# A minibinder against a lipocalin-like protein

The target was a lipocalin-like domain-containing protein from Bacteroidota, possibly a single domain of it.

Target sequence: MTDSIKERLIGTWRLVSWKYRDAEGNEVDYFGKNAEGILMYDAYGNMNAQLMRANRTAFVSNDINGGTPQETKVAFDSYIAYFGKYEEVRPSEIVHKVRGSLFPNWFENNQLRYATLSENQLMLSTPPVPVDGVEIVFHITWRRVTD

Starting binder, 73 residues: QRRRNPRGTKTFEFNNVLKAQNGKVARVVIPVTLPGDATDAEGLDVIDAILAEIAKELGLKSAHAQSYKVRDN

Predicted structure:
Amino acid sequence: MTDSIKERLIGTWRLVSWKYRDAEGNEVDYFGKNAEGILMYDAYGNMNAQLMRANRTAFVSNDINGGTPQETKVAFDSYIAYFGKYEEVRPSEIVHKVRGSLFPNWFENNQLRYATLSENQLMLSTPPVPVDGVEIVFHITWRRVTD
Amino acid sequence: QRRRNPRGTKTFEFNNVLKAQNGKVARVVIPVTLPGDATDAEGLDVIDAILAEIAKELGLKSAHAQSYKVRDN
């Protein structure tokens, strides 16, 4: 009996929500309620993920290298981006094999995701990950793009 | 070719999170060395078994692999 979801993962997905549970048990929107993101899985085993806060502030300078330290810190803190390979290692258990990432510590880091999939909705849960000095479990819900 | 006859080994370096009943967290790296043709599923099965035993013996609330790197030898 096989419960593989690999073929159904293929496609483009839009962020619906990115949540974690705080110490009091309340669900919190990590990048805020209107966070945006895109997740892509292809037939060749490639994946790309980007997630960001809404309403990110433009730098004052139009020079691509002209951001101030404060502006660049805020920009860095409001965006997650990485790409690499993916594999369904066990039914509904996905590994993101990161090759490139905005956060450089994820280079060649194989990251576990636990999937719950319906026809057009994918929820990926993480194991505990370090965020702001504590271990947080993220629940990231995606909706299939059907253009 | 890789499936034929594994001559070397590979090491899965698992980064694990152990959570005590009081909520305190320890981070533990556990290397698991397997034949060079081992799959990630096989590596994960091994670390899951190790962590289950550790959690049982220490009375932990949970123990999970967070991430890992693979080093071919």

The binder's third strand paired with the target backbone through Y68 at target N110. Its helix laid L44 against target V89 and L112, with salt bridges to R90 and K97, while its second strand rested on target P130 and E135.

All structures and effects on binding here came from computation, not experiment. Each step was compared with the parent, the best design up to that point.

## Step 1: S67A, Y68L, K69Q

Binder S67 hydrogen-bonded to target N109, Y68 packed against V95 and N110, and K69 bonded to the F107 backbone. Introducing S67A, Y68L and K69Q brought a steep decline in predicted binding. No reliable pose emerged. Losing a hydroxyl, a ring and a charge together may have unsettled the strand pairing.

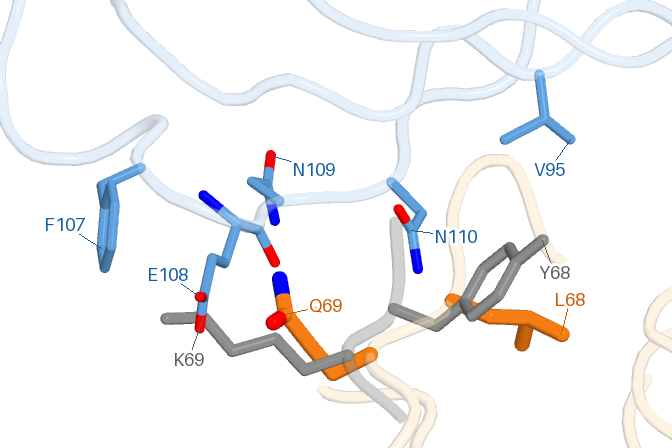
Y68L and K69Q overlaid on the parent's pose near target V95, F107, N109 and N110, with old side chains gray, new ones orange and target residues blue. Here and below, any dashes link polar atoms that lie close in one sampled model; a bond that most other predictions lack is treated as absent in the text.

## Step 2: V17L, S67N, Y68R

Binder V17 grazed target P128 and E135, while S67 and Y68 held N109 and N110. Per the model, V17L, S67N and Y68R probably lowered affinity sharply. The binder again could not be placed with confidence. Flexible, charged arginine may be a poor substitute for a ring against V95.

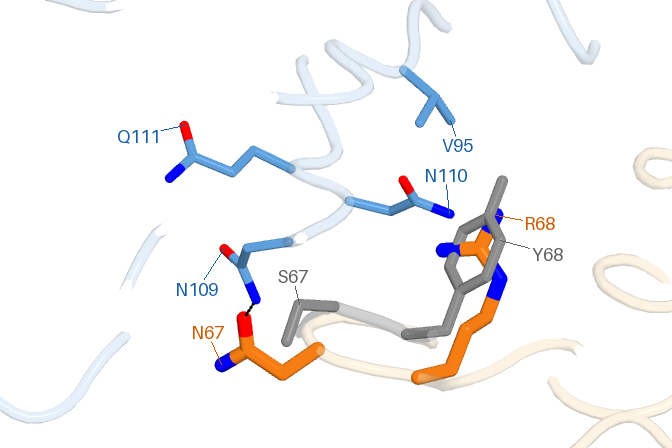
Y68R and S67N beside target V95, N109, N110 and Q111.

## Step 3: K19T, R27K, A49K

Binder R27 lay against target P130; K19 and A49 had no lasting contacts. With K19T, R27K and A49K, the binder was predicted to grip better, and it became the parent. T19 packed against E135 and hydrogen-bonded to it, K27 kept the P130 contact, and K49 stayed clear. The threonine hydroxyl plausibly helped, although it was never tested alone.

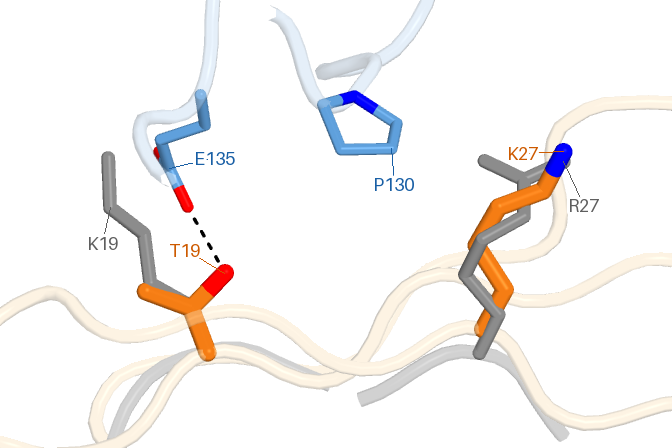
K19T and R27K near target P130 and E135.

## Step 4: V25I, G43A, I50E

Binder V25 rested on target E135, whereas G43 and I50 made no consistent contact. Introducing V25I, G43A and I50E gave no real shift in predicted binding, so the parent stayed. I25 lay on P130 and V134 instead, and binder D40 gained packing against V89. These changes may simply have traded one contact for others of similar worth.

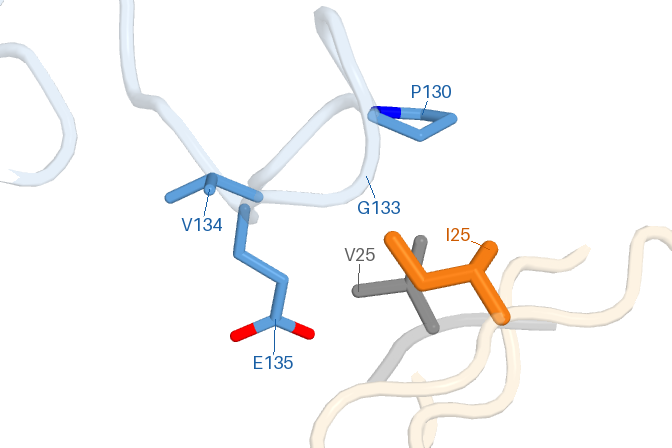
V25I among target P130, G133, V134 and E135.

## Step 5: V17S, V25I, I47K

Binder V17 brushed target P128 and P130, V25 sat on E135, and I47 had no regular partner. Per the model, V17S, V25I and I47K probably boosted affinity, and all were carried forward.

S17 packed on P130 and hydrogen-bonded to E135, while I25 covered P130, G133 and V134. Binder S62 also bonded to E135, and Q66 to the backbones of L112 and P128. Since V25I had brought no gain in step 4, serine's fit to the carboxylate is an attractive explanation, though unproven. K47 sat near the like-charged R90, which offered no obvious benefit.

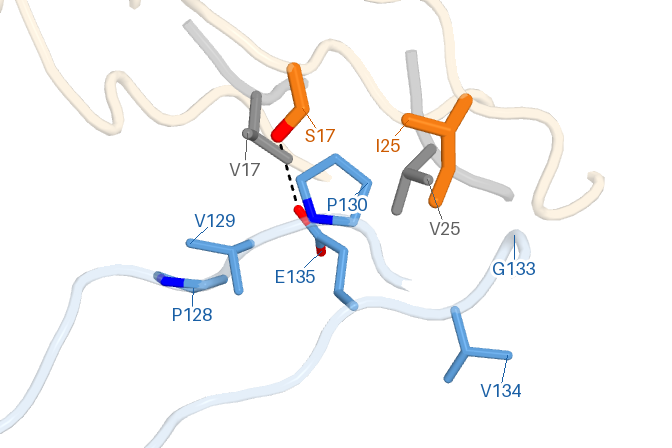
V25I and V17S against target P128, P130, V134 and E135.

## Step 6: N16T, N22S, G43A

Binder N16, N22 and G43 had no stable target contacts. With N16T, N22S and G43A, the modelled grip was about the same, and the parent was kept. The new residues also stayed off the target, which likely explains the tolerance, although binder S67 picked up packing against Q111.

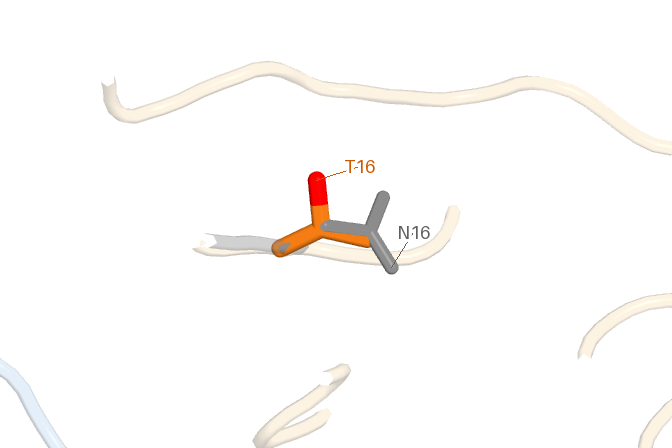
N16T, with no target residue close enough to draw.

## Step 7: N16T, Q21K, E53A

Binder N16, loop residue Q21 and helix residue E53 did not engage the target. Introducing N16T, Q21K and E53A left predicted binding essentially unchanged, so none was adopted. The replacements made no lasting contacts either. Binder S67 gained Q111 while Y68 lost L112, apparently at little net cost.

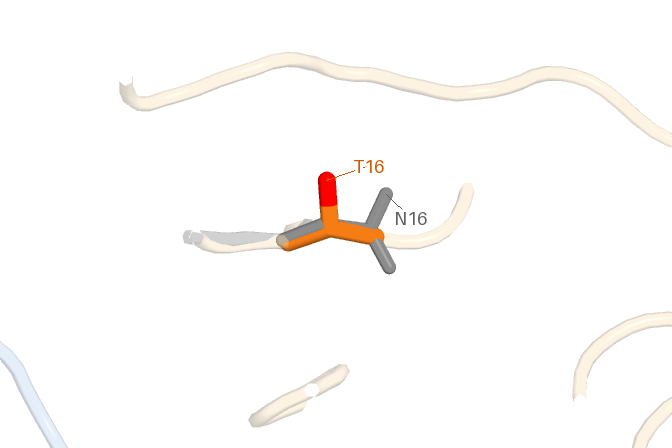
N16T, with no target residue within drawing range.

## Step 8: D48T, S62G, A65E

Binder D48 formed a salt bridge with target R90, S62 bonded to E135, and A65 skimmed L112 and P127. Per the model, D48T, S62G and A65E probably cut affinity greatly. T48 and G62 lost their partners, and E65 made only glancing contacts. The bond from binder S17 to E135 and the packing of L44 on L112 also vanished. Weakening both the helix and the E135 site probably accounted for the drop.

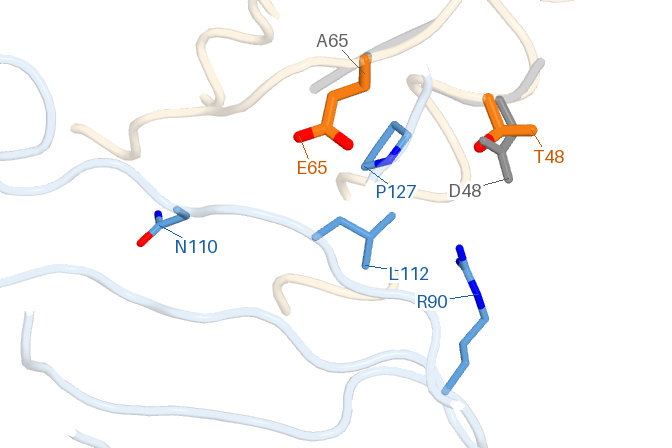
A65E and D48T with target R90, N110, L112 and P127.

## Step 9: G23N, L44D, Y68H

Binder G23 grazed target G133, L44 packed on V89 and L112, and Y68 on V95, N110 and L112. With G23N, L44D and Y68H, the predicted grip was far worse. No trustworthy pose remained. Aspartate is costly to bury against hydrocarbon side chains, and the smaller, more polar histidine may have covered them poorly.

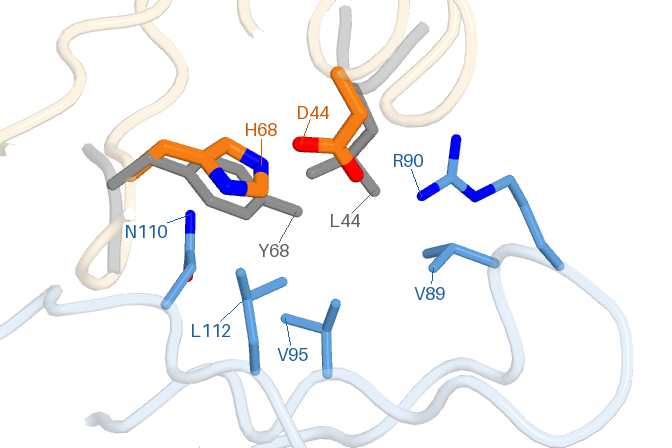
Y68H and L44D overlaid on the parent's pose near target V89, V95, N110 and L112.

## Step 10: K27A, H64K, Q66I

Binder K27 rested on target P130 and H64 on P128; Q66 packed on V129 and bonded to the L112 and P128 backbones. Introducing K27A, H64K and Q66I produced a decline in predicted binding. A27 lost contact, while K64 kept P128. I66 packed on V129 and P130 without glutamine's hydrogen bonds, and binder S62 released E135. Nonpolar packing seemingly could not replace those polar links.

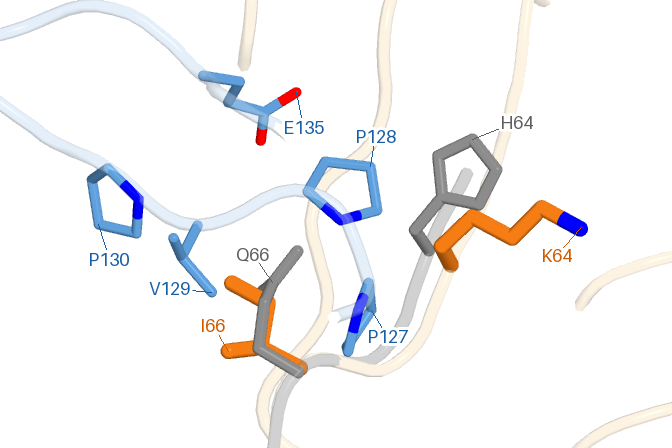
Q66I and H64K beside target P128, V129, P130 and E135.

## Step 11: I25K, D40L, Q66G

Binder I25 covered target P130, G133 and V134, D40 paired with K97 near the like-charged E87, and Q66 linked L112, P128 and V129. Per the model, I25K, D40L and Q66G probably reduced affinity severely. The pose was too uncertain to read. Disturbing a nonpolar patch, a salt bridge and a strand at once may have removed too much support.

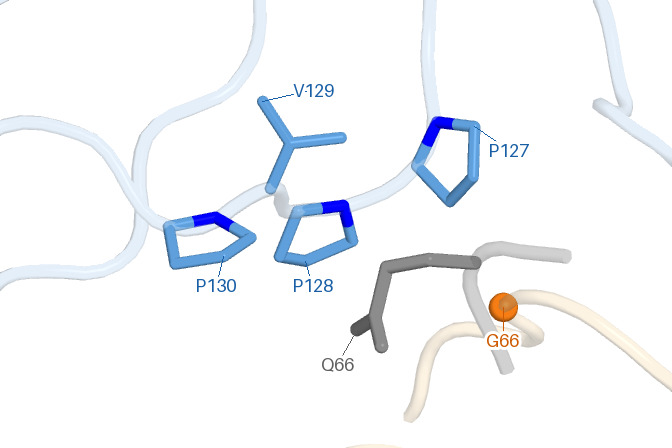
Q66G near target P127, P128, V129 and P130.

## Step 12: D45Q, H64R, Q66M

Binder D45 paired with target R90, H64 lay on P128, and Q66 bonded to the L112 and P128 backbones. With D45Q, H64R and Q66M, the binder was expected to grip much worse. R64 retained P128, but neutral Q45 only brushed R90, and M66 touched its neighbours lightly. Binder I25, K27 and Y68 also lost some packing. Methionine has roughly glutamine's length but no amide, suggesting that reach was insufficient, though the lost salt bridge could matter equally.

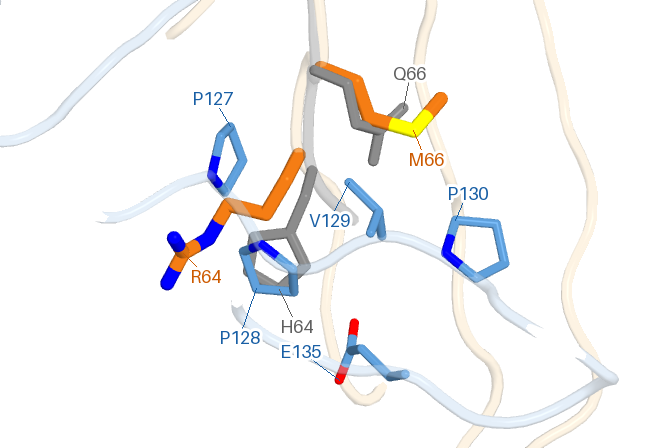
Q66M and H64R beside target P127, P128, V129 and P130.

## Step 13: L44V, Q66G, K69R

Binder L44 packed on target V89 and L112, Q66 spanned L112, P128 and V129, and K69 now rested on E108. Introducing L44V, Q66G and K69R caused a large decline in predicted binding. V44 merely grazed R90 and L112, and G66 kept only its backbone bond to L112. R69 bonded to the N105 and F107 backbones and packed on N109, but apparently could not compensate for the shortened side chains.

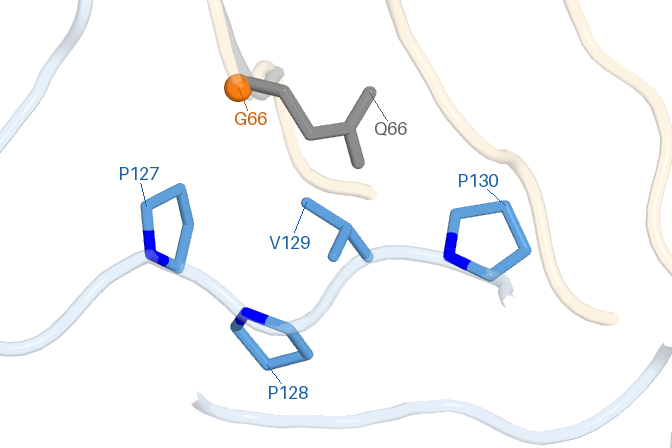
Q66G with target P127, P128, V129 and P130.

## Step 14: P6A, Q21K, G59D

Binder P6, Q21 and G59 occupied loops without persistent target contact. Per the model, P6A, Q21K and G59D probably left affinity about where it was, and the parent stood. The replacements likewise stayed off the target, presumably leaving the interface undisturbed.

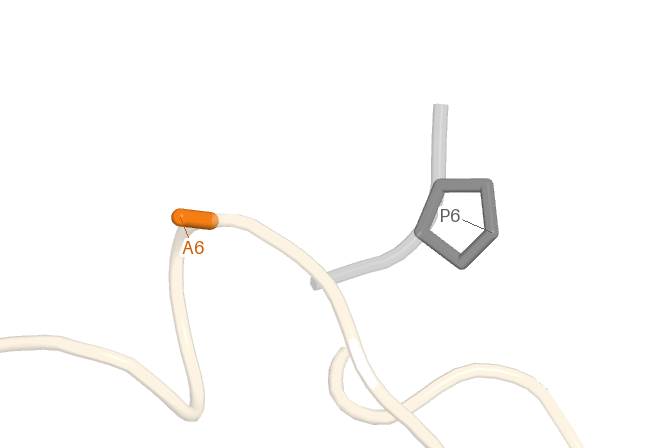
P6A, with the parent overlaid on the new pose and no target residue near enough to draw.

## Step 15: G23L, L44F, A65K

Binder G23 skimmed target G133, L44 sat on V89 and L112, and A65 lightly met L112 and P127. With G23L, L44F and A65K, the computed grip was far weaker. The model found no convincing pose. Every substitution added bulk near the target, so crowding is a plausible cause.

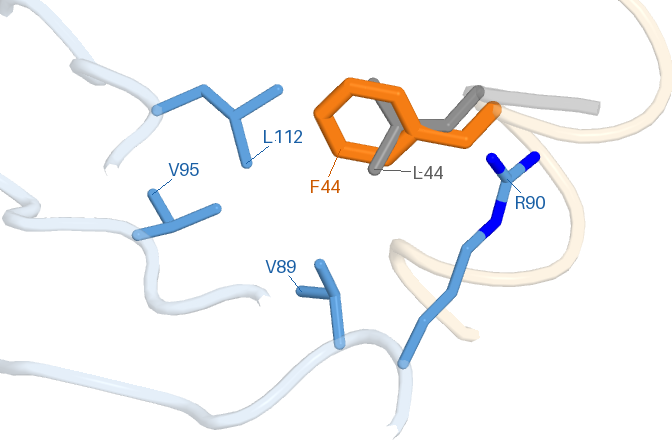
L44F among target V89, R90, V95 and L112.

## Step 16: S17M, A65I, V70Y

Binder S17 packed on target P130 and bonded to E135, A65 grazed L112 and P127, and V70 brushed N110. Introducing S17M, A65I and V70Y lowered predicted binding. M17 spread across P128, V129, P130 and E135, I65 packed on L112, and Y70 hydrogen-bonded to K97 and N110. However, serine's hydrogen bond was gone, and binder I25 and K27 left P130. The larger residues may have displaced more useful contacts than they added.

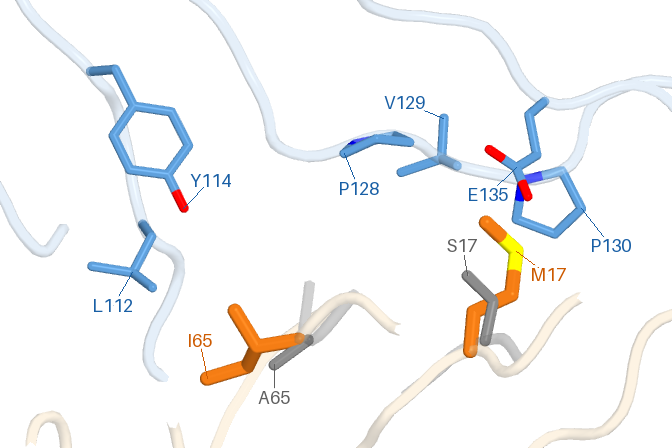
S17M and A65I near target L112, P128, P130 and E135.

## The final design

The best design came from step 5 and carried V17S, K19T, V25I, R27K, I47K and A49K. It was predicted to bind far better than the start, with a confidently modelled interface.

Final sequence: QRRRNPRGTKTFEFNNSLTAQNGKIAKVVIPVTLPGDATDAEGLDVKDKILAEIAKELGLKSAHAQSYKVRDN

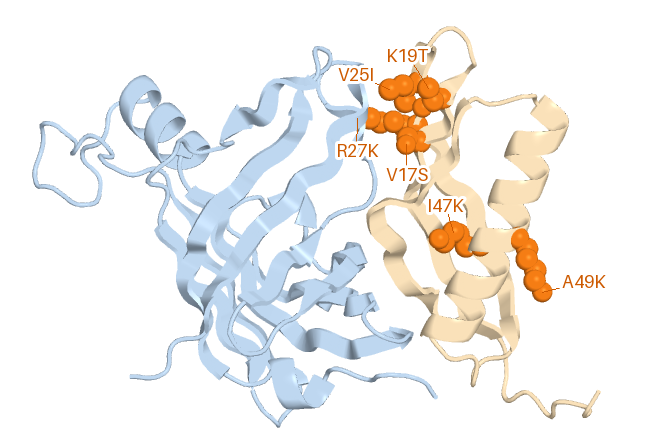
The final complex, with the target pale blue, the binder pale orange and side chains that differ from the start as orange spheres.

## What this target wants

Substitutions always came in groups, so individual preferences are inferences. The predictions favor a binder strand paired with target N110 and L112, carrying an aromatic Y68 over V95 and the amide of Q66 near the P128 backbone. On the helix, they favor a medium-sized hydrophobic L44 against target V89 and L112, acidic D45 and D48 facing R90, and D40 near K97.

Target E135 appears to suit small hydroxyl residues such as binder S17 and S62, while P130 and V134 suit nonpolar packing from I25, with K27 also resting on P130. Binder positions away from the interface, including 6, 16, 21, 22 and 59, tolerated change.

The predictions argue against replacing binder L44, Q66 or Y68, neutralizing the acids that face target R90, or adding bulk at binder position 65.